How a nanobody's side chains meet one face of an AMP-binding protein

The binder in this walk-through, a nanobody, covers a patch of its target where helix ends, loops and short strands come together. Much of the patch is glycine and exposed backbone, with a few greasy side chains and some charged ones between them. The target is an AMP-binding protein from Streptomyces durhamensis, and the sequence shown may be only one domain of it. No binding has been measured here: every structure and every effect described is a computed prediction.

Target sequence: MFGGERVTFGELEERANRLARHLRGLGVDAGAVVGVCLDRGPGVLVAMLAAWKTGAAYVPVDPGLPGERRAYMLTDAGVTVLITESGVDAAEFGGRRVLLDADAEAIAGESAE
Starting binder: QVQLVESGGGVVQPGRSLRLSCAASGSISGIRFLGWYRQAPGKQRELVASIFVKRDIKNYADSVKGRFTISRDNSKNTMYLQMNSLKPEDTAVYYCYAQRRRRGRGLGRGVDNYWGQGTQVTVSS

Both chains are numbered sequentially, so the binder's numbers are not a standard antibody scheme. In the starting model, CDR2 does much of the work. The binder's Phe52 packs on the target's Leu26, Gly27, Val28 and Thr80, while its Arg55 hydrogen-bonds to the backbone of Arg24 and Val28 and forms a salt bridge with Asp29. In CDR1, Arg32 meets Gly31. In CDR3, Gln99 bonds to the backbone of Gly78, and Asn113 to that of Thr75 and Asp76. This design is the first parent, and each variant is compared with the parent of its moment.

With K54R, L107Q and G108P present, the binder's hold on the target is predicted to stay about the same. Residue 54, in CDR2, lies at the edge of the target's Asp29 as either lysine or arginine, and the arginine also grazes Ala30. Positions 107 and 108, in CDR3, have no steady target contact before or after. The positive charge near Asp29 is kept, which may be why little changes. The parent stays as it was.

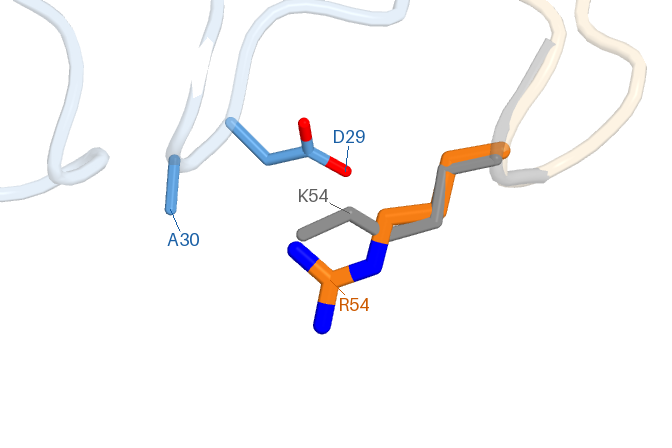
K54R in close-up, with the old side chain in gray, the new one in orange and the target's Asp29 and Ala30 in blue. Dashes in these pictures mark polar contacts in a single prediction; the discussion ignores those that don't recur across predictions.

According to the prediction, the R55Y, V111A, N113P variant binds the target far worse than the parent. The parent's Arg55 has its backbone bonds and its salt bridge with Asp29, Val111 packs on Gly78, and Asn113 bonds to the backbone of Thr75 and Asp76. The model finds no reliable placement for the variant, so its new contacts cannot be read. Tyrosine has no charge to offer Asp29, a plausible part of the loss, though the three edits cannot be separated. The parent is kept.

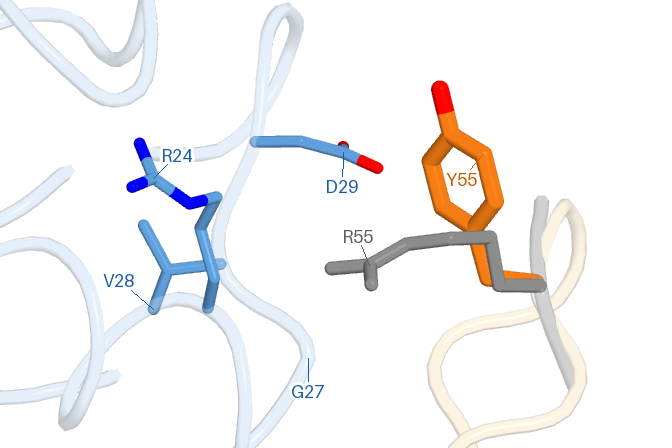
R55Y laid onto the earlier design's pose, near the target's Arg24, Gly27, Val28 and Asp29.

Applied to the parent, F52V, R101L and N113V together are predicted to disfavor binding strongly. Phe52 has broad packing to lose, Arg101 in CDR3 only grazes Gly31, and Asn113 has its two backbone bonds. Valine at 113 cannot make side-chain hydrogen bonds, which may contribute. Again the variant's pose is too uncertain to show what replaces the old contacts, and the parent does not change.

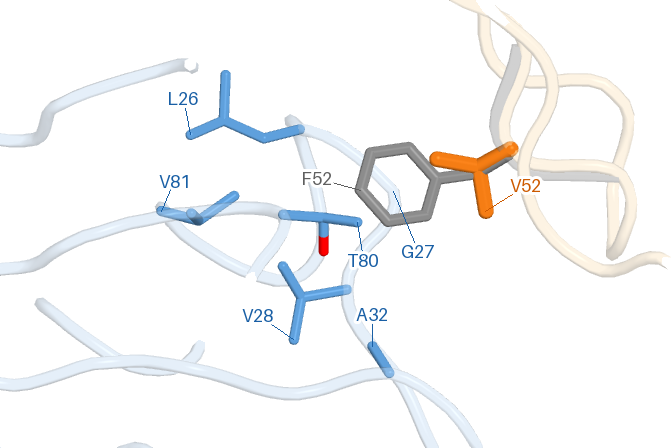
F52V laid onto the earlier design's pose, near the target's Leu26, Gly27, Val28, Ala32, Thr80 and Val81.

With N59L, R101L and N113Y present, the binder's hold on the target is predicted to loosen greatly. In the parent, CDR2's Asn59 hydrogen-bonds to the backbone of Leu26, and Asn113 is bonded as before. Leucine cannot replace the bond at 59, a likely cost. The model does not settle on a binding pose, and the parent remains.

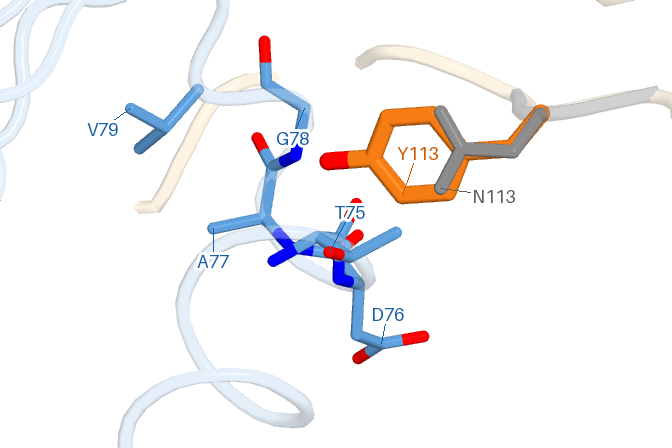
N113Y laid onto the earlier design's pose, near the target's Thr75, Asp76, Ala77, Gly78 and Val79.

According to the prediction, the F52L, V111H, N113S variant binds the target far worse than the parent. Leucine is still greasy and serine still polar, so neither swap looks drastic on paper. Serine is shorter than asparagine, however, and may not reach the backbone of Thr75 and Asp76 as well. With no dependable pose, that stays a guess, and the parent carries on unchanged.

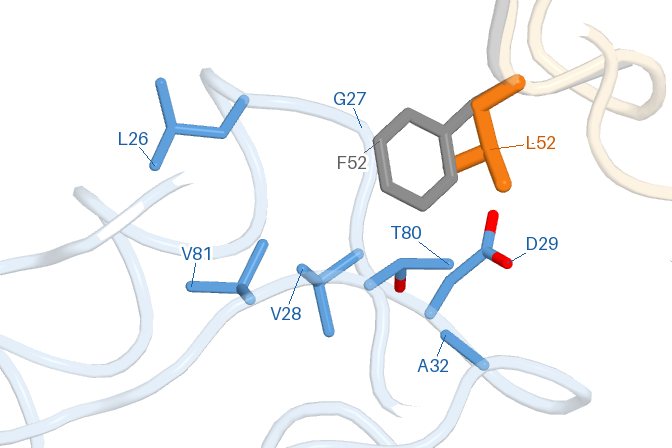
F52L laid onto the earlier design's pose, near the target's Leu26, Gly27, Val28, Asp29, Ala32, Thr80 and Val81.

Applied to the parent, R32K, I57M and Q99S together are predicted to disfavor binding strongly. The parent's Arg32 bonds to the backbone of Gly31 and packs on it, Ile57 in CDR2 packs on Gly27, and Gln99 both bonds to and packs on Gly78. Serine at 99 is much shorter than glutamine, so that contact may be hard to keep. The new placement is not trustworthy enough to check, and the parent stays.

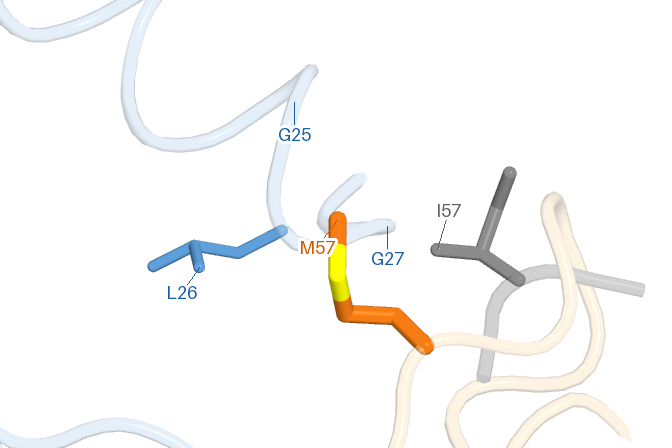
I57M in close-up, with the target's Gly25, Leu26 and Gly27.

With R32N, R55Y and I57S present, the binder's hold on the target is predicted to loosen greatly. Two positively charged residues and one greasy one are replaced by uncharged polar or aromatic side chains. The lost charge at 55, opposite Asp29, is one plausible cause. The combination says nothing certain about R32N alone, since no clear pose emerges. The parent is retained.

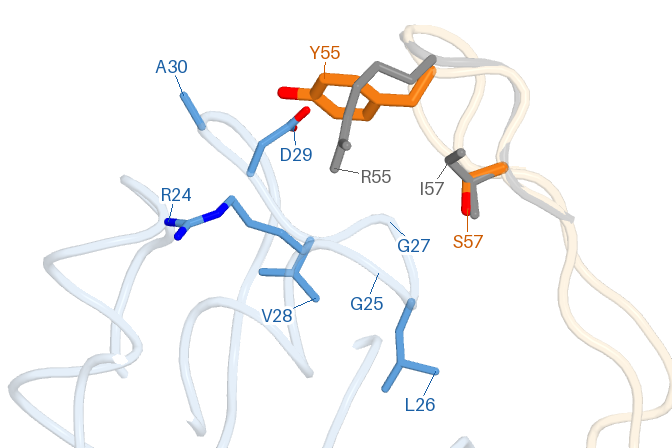
R55Y and I57S laid onto the earlier design's pose, near the target's Arg24, Gly25, Leu26, Gly27, Val28, Asp29 and Ala30.

According to the prediction, the F33A, R55H, N113Y variant binds the target far worse than the parent. In the parent, CDR1's Phe33 packs on Thr80, a contact that alanine is probably too small to match. Arg55 and Asn113 also give up the side chains behind their bonds. How the three losses divide is unknown, because the modelled pose is unreliable. The parent holds its place.

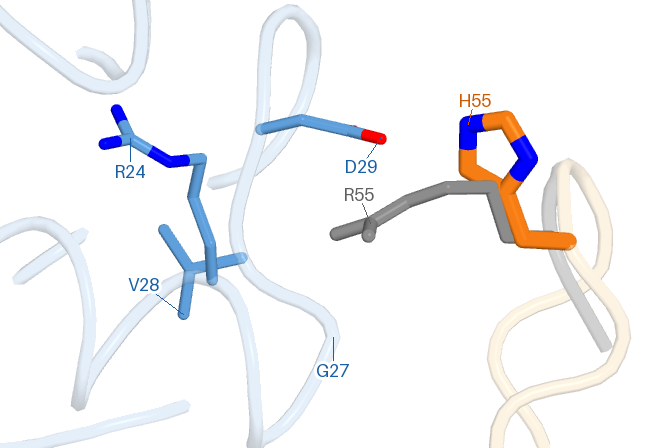
R55H laid onto the earlier design's pose, near the target's Arg24, Gly27, Val28 and Asp29.

Applied to the parent, F52H, N59D and N113V together are predicted to disfavor binding strongly. Position 52 lies against Leu26 and Val28, among other residues, and the more polar histidine is likely a poorer partner for them than phenylalanine. The edits at 59 and 113 touch residues that make backbone bonds, so blame cannot be assigned. No confident new contacts are available, and the parent is unchanged.

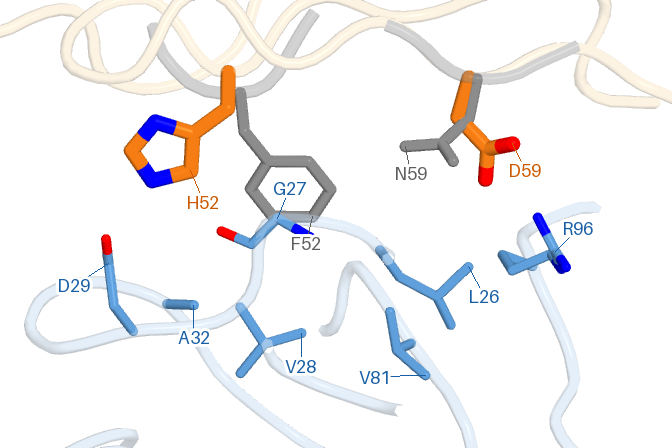
F52H and N59D laid onto the earlier design's pose, near the target's Leu26, Gly27, Val28, Asp29, Ala32, Val81 and Arg96.

With S29D, R32N and R101P present, the binder's hold on the target is predicted to tighten. Asn32 keeps the bond to the backbone of Gly31 but not the packing, while Pro101 now packs on Gly31. Residue 29 has no steady contact. Elsewhere there are losses: Arg55 gives up its bond to Val28 and its salt bridge with Asp29 and lies near the like-charged Arg24, and Gln99 no longer packs on Gly78. Compact side chains may suit the glycine, but the contacts alone do not explain the gain. This variant becomes the parent.

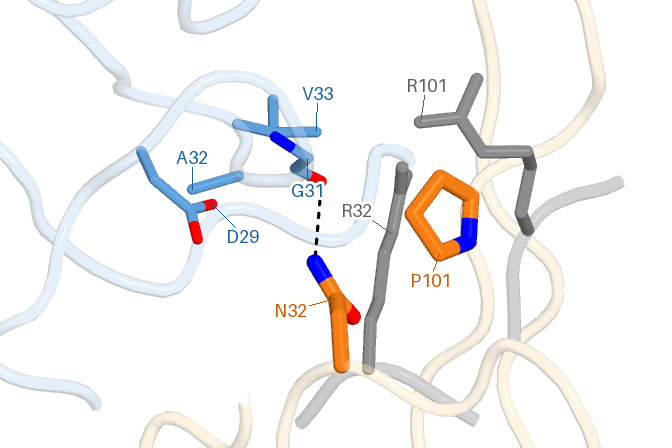
R32N and R101P in close-up, with the target's Asp29, Gly31, Ala32 and Val33.

According to the prediction, the I57D, N59L, Q99M variant binds the target far worse than the parent. In the new parent, Ile57 packs on Leu26 and Gly27, Asn59 bonds to Arg96 as well as to the backbone of Leu26, and Gln99 bonds to that of Gly78. A charged aspartate is a poor match for greasy Leu26, which may be part of the trouble. The variant has no dependable pose, and the parent stays.

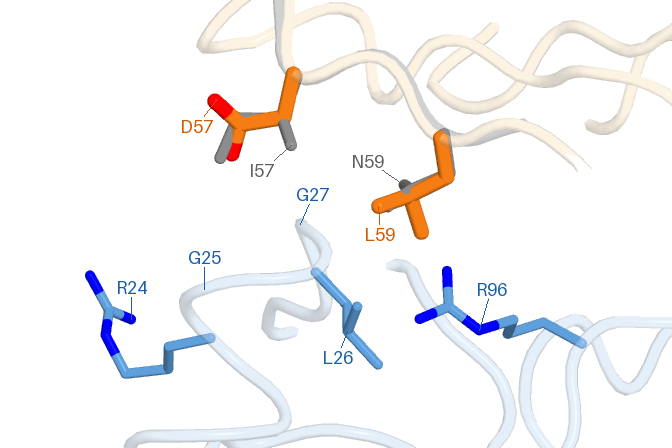
N59L and I57D laid onto the earlier design's pose, near the target's Arg24, Gly25, Leu26, Gly27 and Arg96.

Applied to the parent, Y97K, P101R and R109P together are predicted to disfavor binding strongly. Here the pose can be read. Lys97 grazes Gly78 much as Tyr97 did. Arg101 gains bonds to the backbone of Ala30 and Gly55 and packs on Gly31 and Ala57. Pro109 packs on Val33, but the bonds from Arg109 to the backbone of Ala30 and Ala32 are gone. That loss may matter, yet the contacts gained elsewhere leave the size of the drop unexplained. The parent is kept.

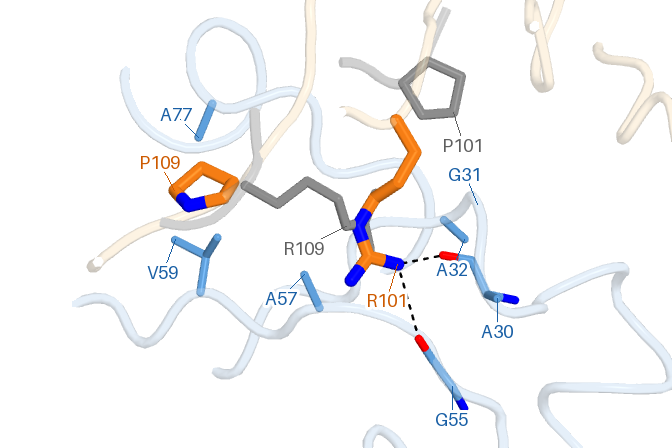
R109P and P101R in close-up, with the target's Ala30, Gly31, Ala32, Gly55, Ala57, Val59 and Ala77.

With D29S, N32R and Q99N present, the binder's hold on the target is predicted to loosen greatly. Arg32 gains a salt bridge with Asp29 and packs on Gly31, but loses the backbone bond there. Asn99 only grazes Gly31, Gly78 and Thr80, and Phe52 no longer packs on Thr80. Asparagine is shorter than glutamine, which may explain the lost bond to Gly78. The parent remains.

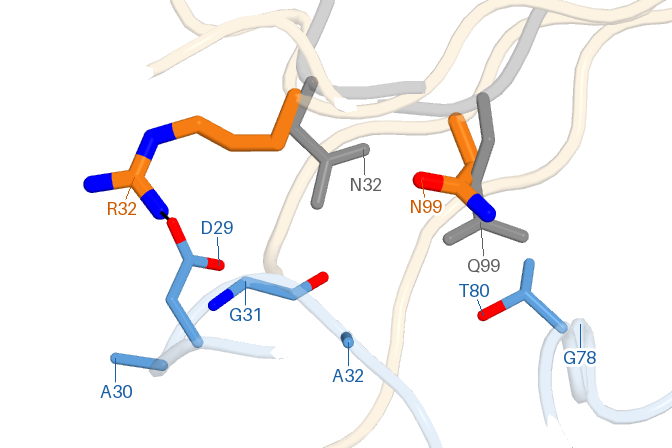
Q99N and N32R in close-up, with the target's Asp29, Ala30, Gly31, Ala32, Gly78 and Thr80.

According to the prediction, the G30D, G108S, N113Q variant binds the target better than the parent. Residues 30 and 108 have no steady contact in either design. Gln113 bonds to the backbone of both Thr75 and Asp76, where Asn113 reached only Asp76, and it also packs on Gly78. The longer polar side chain plausibly helps, though the edits were not tested singly. This variant is the new parent.

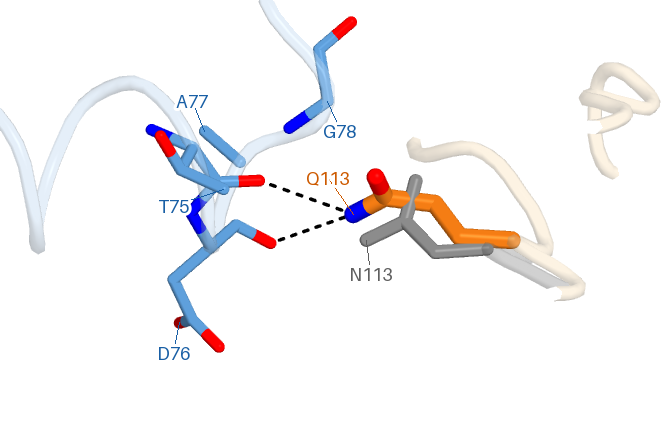
N113Q in close-up, with the target's Thr75, Asp76, Ala77 and Gly78.

Applied to the parent, F52I, R105G and Q113K together are predicted to favor binding. The whole pose shifts. Ile52 only grazes Leu26, Thr80, Val81 and Arg96, a lighter touch than Phe52 had, and residue 105 has no steady contact. Lys113 keeps the bond to the backbone of Asp76 and adds a salt bridge with it, a pairing of opposite charges that may help. Framework contacts move too: Tyr37 now packs on Thr75, and Gln44 on Glu68 instead of Glu92. This variant becomes the parent.

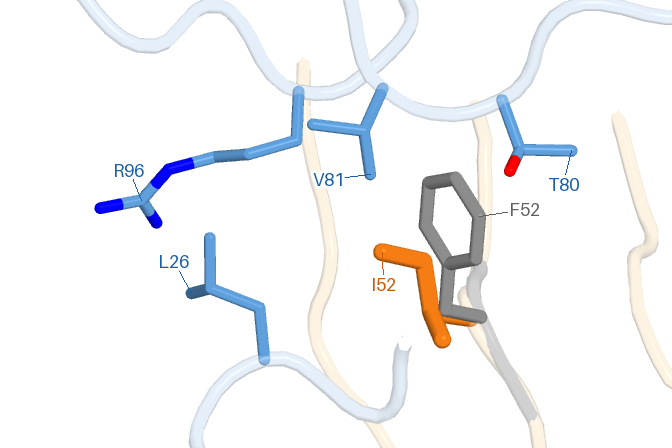
F52I, with the old binder laid onto the new pose, near the target's Leu26, Thr80, Val81 and Arg96.

With I52Q, R55I and V111I present, the binder's hold on the target is predicted to loosen greatly. In this parent, Arg55 packs on Leu26, and Val111 grazes Gly31, Val33, Ala77 and Gly78. Polar glutamine probably suits the greasy side chains near position 52 less well than isoleucine. The pose is too uncertain to test that, and the parent is unchanged.

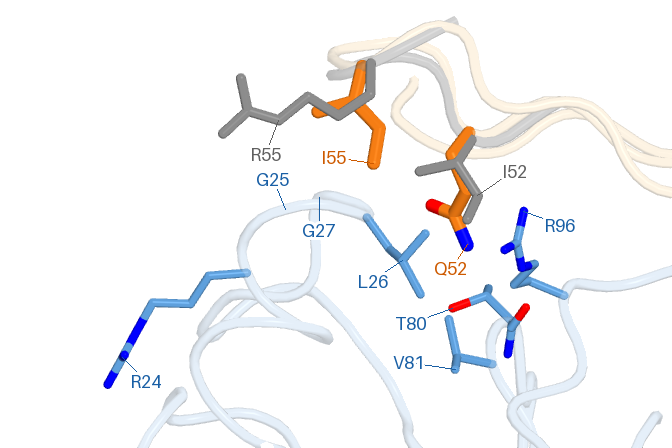
R55I and I52Q laid onto the earlier design's pose, near the target's Arg24, Gly25, Leu26, Gly27, Thr80, Val81 and Arg96.

According to the prediction, the S50T, I57L, Q99T variant binds the target far worse than the parent. Ser50, in CDR2, bonds to the backbone of Gly94, whereas Thr50 only grazes Gly95 and Arg96. Leu57 still packs on Leu26 and adds Arg96, but Thr99 has no steady contact where Gln99 bonded to and packed on Gly78. Those lost polar contacts are the likeliest cause. The parent stays.

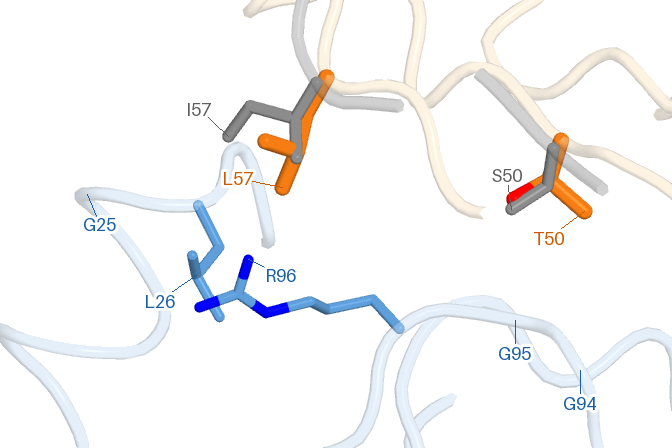
I57L and S50T in close-up, with the target's Gly25, Leu26, Gly94, Gly95 and Arg96.

The best design overall is therefore the one that brought in F52I, R105G and Q113K on top of the earlier accepted edits. It is predicted to bind far better than the starting design.

Final binder: QVQLVESGGGVVQPGRSLRLSCAASGSIDDINFLGWYRQAPGKQRELVASIIVKRDIKNYADSVKGRFTISRDNSKNTMYLQMNSLKPEDTAVYYCYAQRPRRGGGLSRGVDKYWGQGTQVTVSS

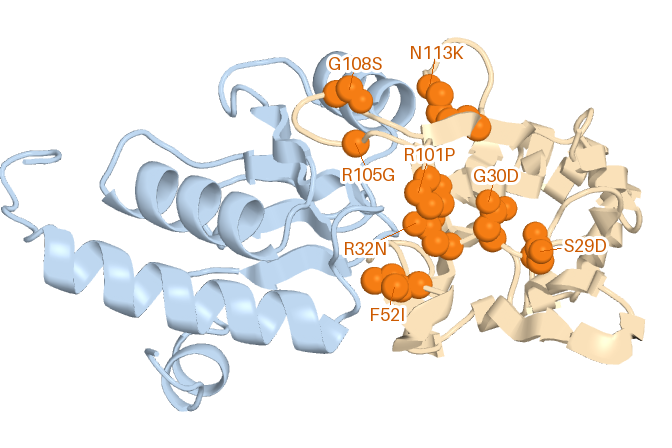
The whole final complex, with the target in pale blue, the binder in pale orange and the side chains that differ from the start as orange spheres.

What does this target want from a binder? The predictions favor polar side chains that reach its exposed backbone. Gln99 is the clearest case: serine, methionine, asparagine and threonine all appear there only in much weaker variants, always alongside other edits. Ser50 at Gly94 and Asn32 at Gly31 follow the same logic on thinner evidence. At 113, facing Asp76, a long polar or positive side chain is favored, with glutamine and then lysine in the improved designs. Proline, valine, tyrosine and serine there all came in much weaker combinations.

Around Leu26, the predictions favor keeping Ile57 and Arg55, since every replacement tried at either position sat in a much weaker variant. Position 52 accepts phenylalanine or isoleucine; histidine and glutamine look unsuitable, while valine and leucine remain uncertain because they came with changes at 113. Proline at 101 seems to suit Gly31. The framework adds salt bridges from Lys43 to Glu68 and from Asp62 to Arg97, which no variant tested. What to avoid, then, is shortening the side chains that reach the backbone, putting charge against Leu26, and altering several contact residues at once.